The target was a GAF domain-containing protein from Ammoniphilus, and the sequence used may represent a single domain of it. The binding site combined a helical face, rich in glutamate and tyrosine, with an adjacent strand and loops carrying further acidic residues.

Target sequence: MSMAADIVTLELIAAVHQVTEVDQTTYDHLVHRLQNQVAHFDWVGIYLLDSLNEYDLKASSGDQMPESIARKAILQVPITSSCEEVLGRITVTSKTAIAFDESDYTSLEALAYEIGKKVEQSLKNHQ

The binder was an antibody Fv comprising heavy-chain (HC) and light-chain (LC) variable domains.

Starting design: VH: QVQLVQSGAEVKKPGASVKVSCKASGYTFTDYPINWVRQAPGQGLEWMGLILPQIGSANYAQKLQGRVTMTTDTSTSTAYMELRSLRSDDTAVYYCARRVTPFTLRYWGQGTLVTVSS VL: DIQMTQSPSSLSASVGDRVTITCKASQNLGDYIGWYQQKPGKAPKRLIYSISTLQSGVPSRFSGSGSGTEFTLTISNLQPEDFATYYCQQGLSLPYTFGQGTKLEIK

The two are predicted to dock like this:
């Protein structure tokens, strides 16, 4: 049964709030829940910027992001700090050409914002 | 260094249309939604809608549904808002603004006065 | 739609005063709230986001607080440049809505 992205992301935000730090188990949970619960989310990846300012894939619902030939639509939202600096991104792809709407985008932005707060806190804690 | 520069003031008659442009610079245009907000003389701020340059999807305020179209041209980093079937109560300053998380409007254009005179 | 009820609608104060503007939302916003300052003939300027985070370049005499459905903007040690209209805005759901504004005038 497919769920709306706004409902799934609200549940995932609640899960993010319950952890002190977003660890690998949490990243894996987020990408798999989004892919499994939202029918038009065919691949989900979460990236964080590394020390060289390169995107490093932290978790994905599959091996690699599908090549552009195999996907019809892509949606990306930044993961940001409390100072609005980019820390990473969430990427979602679909095999359906006109797959994403504003609710999908805004829902992922809200999740990315909550992840970013935790990532920033984790960086401060291990300083 | 982020800038939103809007097209100039317009005077229109009732029943006409207006198309306001908003050229963005200093950031990756497709990373952030562009919102449109208007303000009638002496009144507060009214959200009109937003456009997502990344996917071309828009969401409009219900009272404007059917009369407004928001578009973008990613090759020129420009957003457009067209309001049709103008009425005198559409007289307002029209702003474009870049939304950031947590869903506030950090950068604003200078505003475009649209006067609809009967 | 989320209603934003802002009070007072207008306020007279003197340079050096401390003033508080309150915004009540019709539902819990979390931290999806911002505050704006607007001077005549100018675009609004974001002052505060995420309840209490000051926009870069905003003087520390501005502060935000609140939770749930009630939020405040406090301006301490008012300066001549602070006399303007202030708006709160919810970002939780579309349509985004603003308070009706608080006009802060010099006494």
């Amino acid at each position: 049964m497919s769920m709306a992205a706004d409902i799934v992301t609200l549940e995932l935000i609640a899960a993010v709030h319950q952890v002190t730090e977003v660890d690998q188990t949490t990243y894996d949970h987020l990408v798999h829940r989004l892919q499994n619960q939202v029918a038009h989310f065919d691949w989900v990846g979460i990236y964080l910027l590394d020390s060289l300012n390169e995107y490093d894939l932290k978790a994905s619902s599959g091996d690699q992001m599908p090549e552009s030939i195999a996907r019809k639509a892509i949606l990306q939202v930044p993961i940001t700090s409390s100072c609005e600096e980019v820390l990473g991104r969430i990427t979602v792809t679909s095999k359906t050409a006109i797959a994403f709407d504003e609710s999908d985008y805004t829902s992922l932005e809200a999740l990315a914002y909550e992840i970013g707060k935790k990532v920033e806190q984790s960086l401060k804690n291990h300083q | 260094q982020v800038q939103l520069v809007q097209s100039g003031a317009e005077v229109k008659k009732p029943g006409a249309s207006v198309k306001v442009s908003c050229k963005a610079s200093g950031y990756t245009f497709t990373d952030y939604p562009i919102n449109w907000v208007r303000q009638a003389p002496g009144q507060g701020l009214e959200w009109m809608g937003l456009i997502l340059p990344q996917i071309g999807s828009a969401n409009y305020a219900q009272k404007l549904q059917g009369r407004v179209t928001m578009t973008t041209d990613t090759s020129t980093s420009t957003a457009y808002m067209e309001l049709r079937s103008l009425r005198s109560d559409d007289t307002a300053v029209y702003y474009c603004a870049r939304r950031v998380t947590p869903f506030t409007l950090r950068y604003w254009g200078q505003g475009t006065l649209v006067t609809v005179s009967s | 739609d989320i209603q934003m009820t802002q009070s007072p609608s207008s306020l007279s104060a003197s340079v050096g005063d401390r003033v508080t503007i309150t915004c009540k939302a019709s539902q819990n916003l979390g931290d999806y709230i911002g505050w704006y300052q607007q001077k005549p003939g100018k675009a609004p300027k974001r002052l505060i986001y995420s309840i209490s985070t000051l926009q870069s370049g905003v003087p520390s005499r501005f502060s935000g607080s609140g939770s749930g459905t009630e939020f405040t903007l406090t301006i301490s040690n008012l300066q001549p440049e602070d006399f303007a209209t202030y708006y709160c805005q919810q970002g939780l759901s579309l349509p985004y809505t603003f308070g009706q504004g608080t006009k802060l005038e010099i006494k």

Numbering runs sequentially along each chain rather than following an antibody scheme, and residues without an HC or LC prefix belong to the target. Each variant was made from, and compared with, the incumbent, the best design up to that point. All structures and binding effects described here were computed, and none was measured.

## Variant 1: HC R99→K

With HC R99→K in CDR-H3, the design scored level with the incumbent, which was retained. Lysine reproduced the arginine's salt bridge to E109 on the target helix, suggesting that either positive side chain could serve this glutamate.

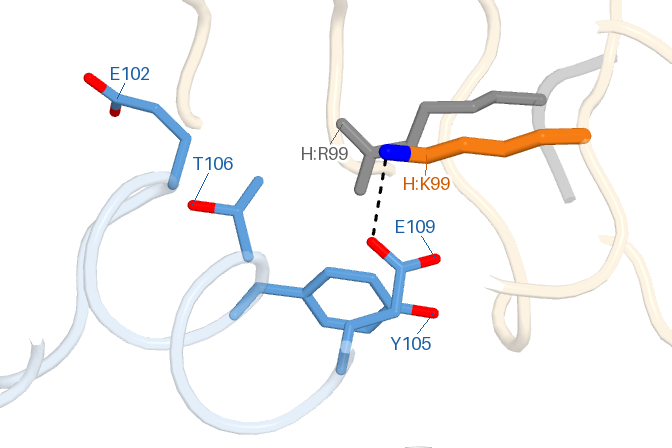
HC R99→K beside target E102, Y105, T106 and E109, with the old side chain gray, the new one orange and target residues blue. Only one of the repeated predictions is pictured each time, with dashes for its possible hydrogen bonds; only those that persist from model to model count as bonds in the text.

## Variant 2: LC Y32→W

The CDR-L1 substitution LC Y32→W was predicted to weaken binding and was discarded. Tyrosine had rested against Y113 and hydrogen-bonded to E114, whereas tryptophan found no stable contact. The hydrogen bonds from LC D31 to Y113 and from HC T101 to T80 also disappeared. The larger ring, lacking a hydroxyl, probably fitted this part of the helix poorly.

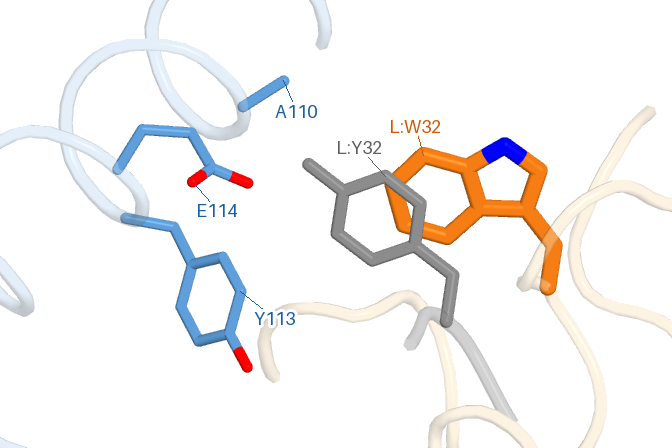
LC Y32→W with target A110, Y113 and E114.

## Variant 3: HC S57→K

HC S57→K, in CDR-H2, improved the modelled interface and gave a new incumbent. Serine's hydrogen bond to the E102 backbone was lost, and lysine only grazed I98, F100, D101 and E102, while HC R99 gained a hydrogen bond to T106. The direct contacts hardly explained the gain, although a positive charge near two acidic residues may have supplied longer-range attraction.

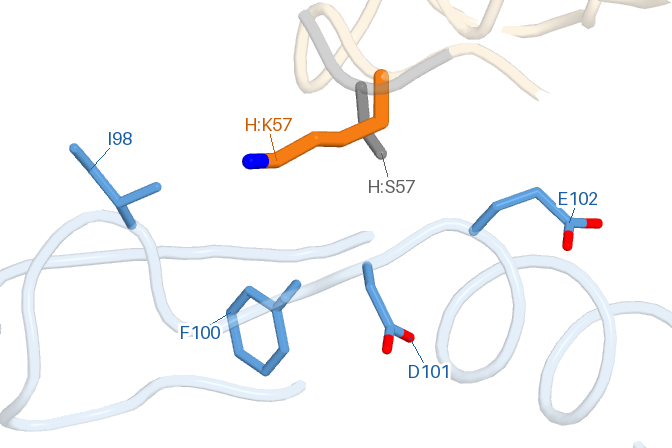
HC S57→K near target I98, F100, D101 and E102.

## Variant 4: HC Q54→N + LC D31→Y + LC Y49→H

The combination HC Q54→N + LC D31→Y + LC Y49→H, spanning CDR-H2, CDR-L1 and the LC framework, scored below the incumbent and was dropped. HC N54 and LC H49 preserved the hydrogen bonds to the backbones of Q76 and S82, respectively, but histidine lost the packing against E84. LC Y31 gave up aspartate's salt bridge to K117 and its hydrogen bond and packing with Y113. These losses plausibly outweighed any relief of repulsion from E114, though no substitution was tested alone.

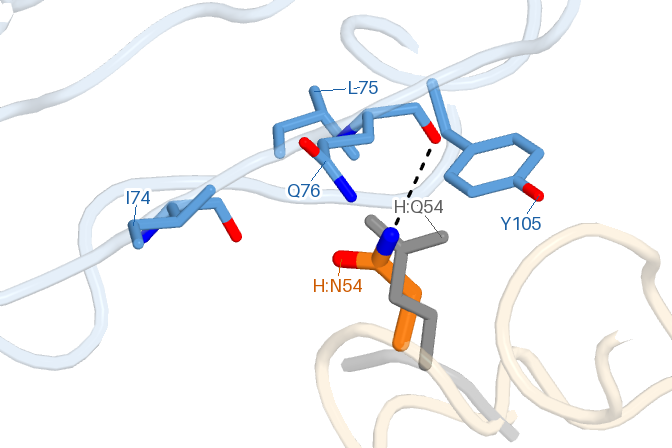
HC Q54→N with target I74, L75, Q76 and Y105.

## Variant 5: LC L94→K

A variant carrying LC L94→K in CDR-L3 was predicted to bind more tightly and became the incumbent. Leucine had only brushed E102, whereas lysine lay against it and formed a salt bridge. Additional packing appeared between HC L50 and E102, HC I55 and L75, and HC F103 and T106. Giving the glutamate a charged partner was the likeliest source of the benefit.

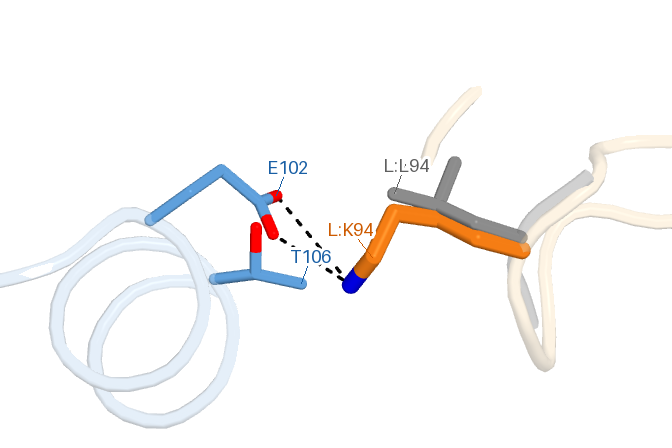
LC L94→K beside target E102 and T106.

## Variant 6: HC D31→T

HC D31→T in CDR-H1 made no appreciable difference and was not adopted. The hydrogen bond to Y105 survived, as expected for one made by the binder's backbone. Threonine added a contact with P78 on the target strand, apparently too little to matter alone.

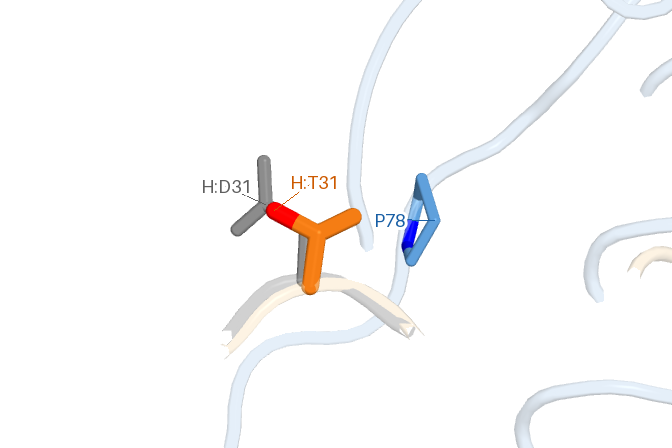
HC D31→T next to target P78.

## Variant 7: LC Y96→F

Removing a CDR-L3 hydroxyl through LC Y96→F left predicted binding essentially unchanged, and the incumbent stood. Tyrosine had been marginally in reach of T106, and phenylalanine made no lasting contact, so the hydroxyl seemed to contribute little.

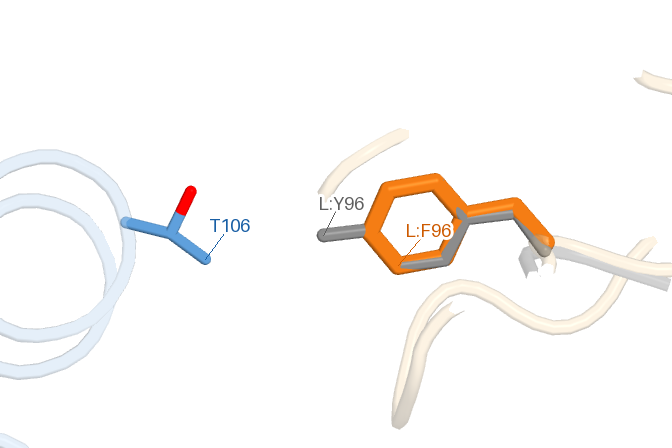
LC Y96→F near target T106.

## Variant 8: HC D31→T + HC L52→V + HC P102→A

HC D31→T + HC L52→V + HC P102→A, one substitution in each HC CDR, scored above the incumbent, and all three were carried forward. Threonine again reached P78, valine maintained leucine's contacts with E102 and Y105, and alanine maintained proline's with Y113. HC K57 now settled against D101 and E102. Because HC D31→T alone had been neutral, the gain probably required one or both of the other changes, whose smaller side chains may have let the loops seat better.

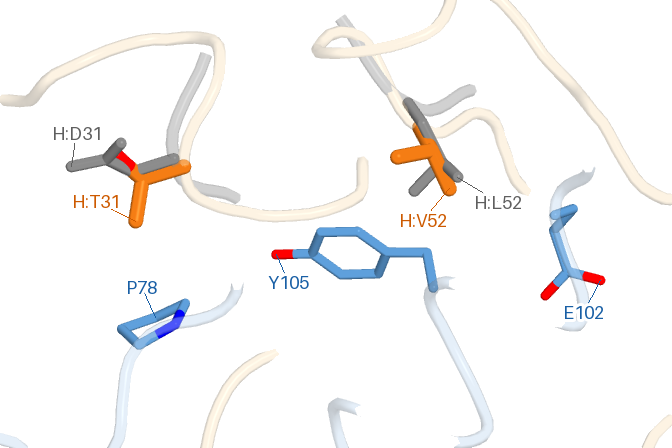
HC L52→V and HC D31→T with target P78, E102 and Y105.

## Variant 9: HC R99→Y

The CDR-H3 variant HC R99→Y scored on a par with the incumbent and was set aside. Arginine's salt bridge to E109 and hydrogen bond to T106 gave way to a tyrosine that hydrogen-bonded to E109 and lay against it. Taken with the lysine result, this suggested that a polar partner for E109 sufficed, charged or not.

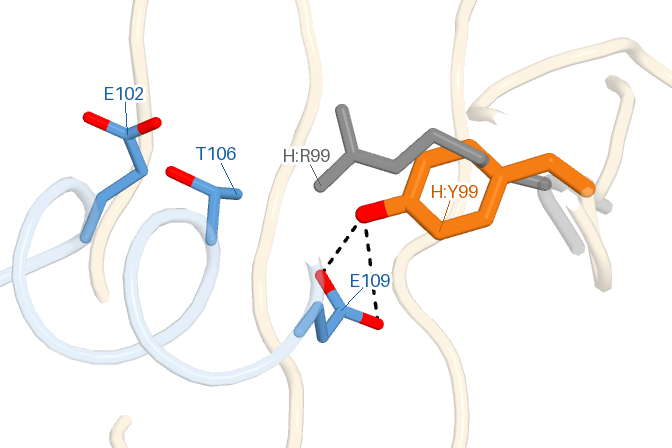
HC R99→Y beside target E102, T106 and E109.

## Variant 10: HC V52→L + HC A102→P + HC R106→K

With HC V52→L + HC A102→P + HC R106→K, two reversions and a new CDR-H3 substitution, the modelled interface deteriorated, so the incumbent was kept. All three positions retained their partners, including the salt bridge from HC position 106 to E84. However, HC K57 lost its packing against D101 and E102, as did HC V100 against E84. This agreed with a benefit from the smaller residues, although a cost from the new lysine could not be excluded.

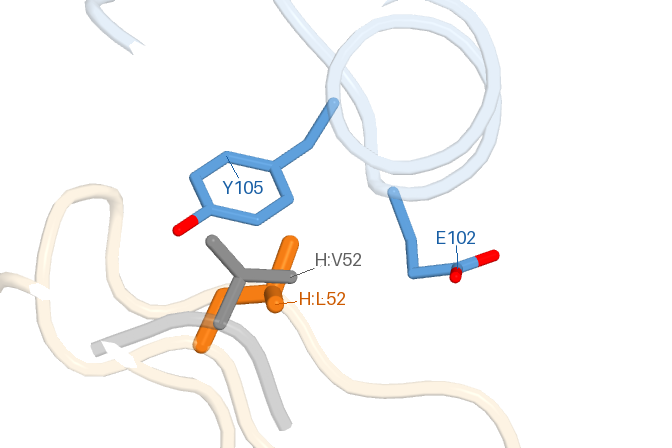
HC V52→L with target E102 and Y105.

## Variant 11: HC A102→Y

Placing an aromatic ring in CDR-H3 through HC A102→Y gave a design predicted to bind more weakly, and it was rejected. Tyrosine still contacted Y113, but packing was lost between HC T101 and Y113 and between LC Y49 and E84. Its bulk probably disturbed these contacts while adding none of its own.

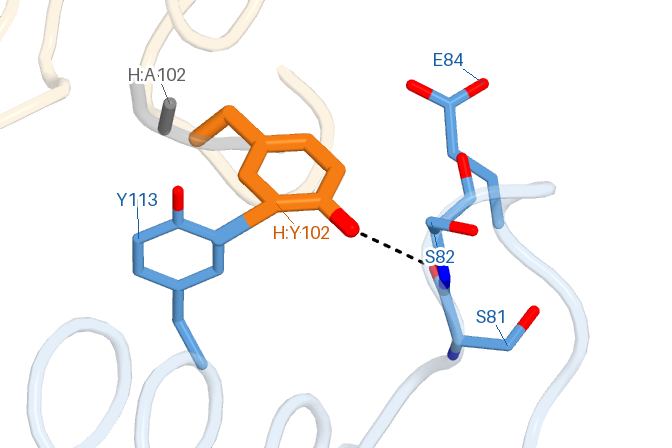
HC A102→Y among target S81, S82, E84 and Y113.

## Variant 12: HC T101→I

HC T101→I, also in CDR-H3, scored about the same as the incumbent and did not replace it. Isoleucine lost threonine's hydrogen bonds to E84 but stayed in contact with E84 and Y113. New packing of HC R106 against E84 and HC Y32 against P78 may have compensated.

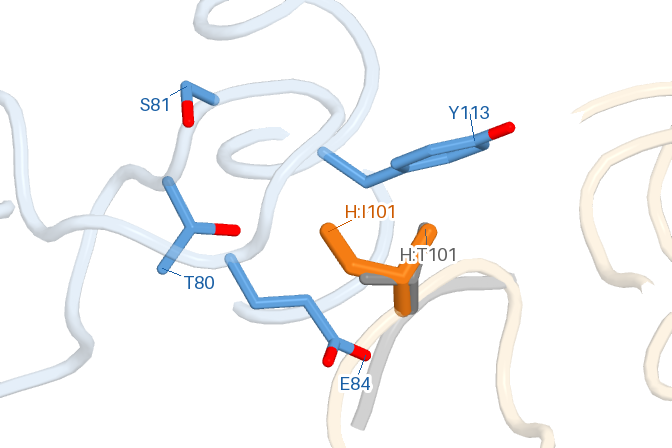
HC T101→I with target T80, S81, E84 and Y113.

## Variant 13: HC A58→F

Predicted binding hardly moved with HC A58→F in CDR-H2, so alanine was retained. Both residues only skirted E102, suggesting a peripheral position where a large ring had little to engage.

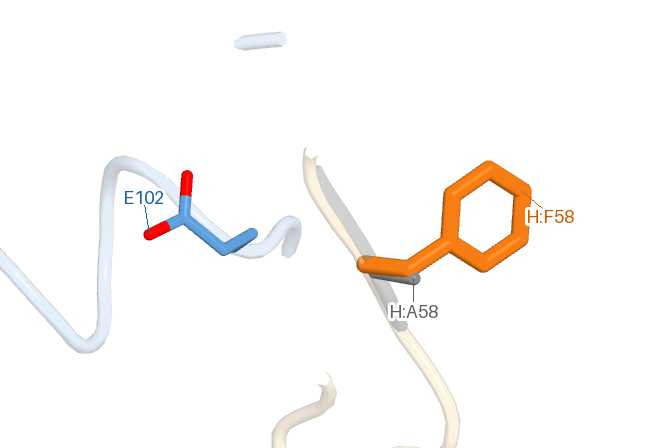
HC A58→F near target E102.

## Variant 14: HC P33→R + HC N59→G + HC F103→L

HC P33→R + HC N59→G + HC F103→L, in CDR-H1, CDR-H2 and CDR-H3 respectively, scored below the incumbent and was discarded. Where proline had rested on Y105 and E109, arginine formed salt bridges to E102 and E109 and a hydrogen bond to T106. Glycine, however, surrendered asparagine's packing against E102, and leucine contacted E84 and Y113 instead of phenylalanine's patch of T106, E109 and A110. Lost helix packing may have outweighed the new charge pairs, but the individual effects could not be separated.

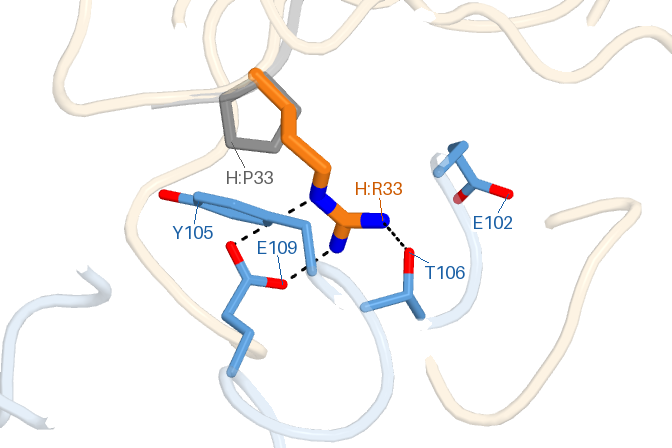
HC P33→R with target E102, Y105, T106 and E109.

## The resulting design and the target's preferences

Variant 8 was the best design overall and scored far above the starting Fv. It carried HC D31→T + HC L52→V + HC S57→K + HC P102→A + LC L94→K.

Final design: VH: QVQLVQSGAEVKKPGASVKVSCKASGYTFTTYPINWVRQAPGQGLEWMGLIVPQIGKANYAQKLQGRVTMTTDTSTSTAYMELRSLRSDDTAVYYCARRVTAFTLRYWGQGTLVTVSS VL: DIQMTQSPSSLSASVGDRVTITCKASQNLGDYIGWYQQKPGKAPKRLIYSISTLQSGVPSRFSGSGSGTEFTLTISNLQPEDFATYYCQQGLSKPYTFGQGTKLEIK

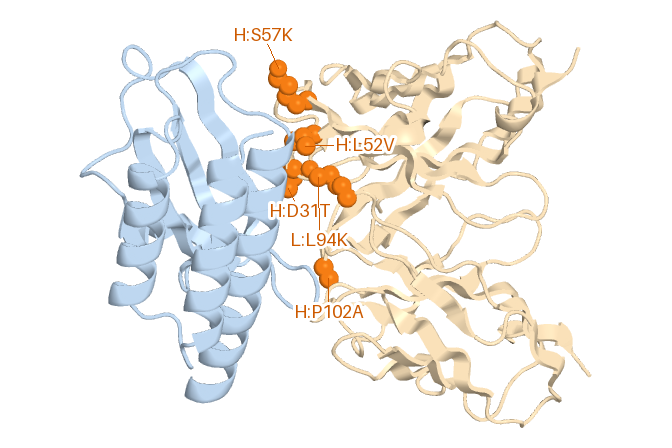
The final complex, with the target pale blue, the binder pale orange and side chains that differ from the start as orange spheres.

The predictions favored positive side chains around the target's D101 and E102, where HC K57 and LC K94 each helped as single substitutions. E84 was held by salt bridges from HC R106 and LC R46, while E109 accepted arginine, lysine or tyrosine at HC position 99. Along the helix, the preferred design placed compact HC P33 and HC V52 against Y105, aromatic HC F103 across T106, E109 and A110, and small HC A102 against Y113. Acidic LC D31 and the phenolic ring of LC Y32 together engaged Y113, E114 and K117, while polar HC Q54 and hydrophobic HC I55 met the strand at Q76 and L75.

The predictions disfavored tryptophan at LC position 32 and tyrosine at HC position 102. Less certainly, because the evidence came from combined substitutions, they argued against giving up LC D31 or HC F103. Overall, they favored adding complementary charge near the acidic patch while preserving close, uncrowded packing on the helix.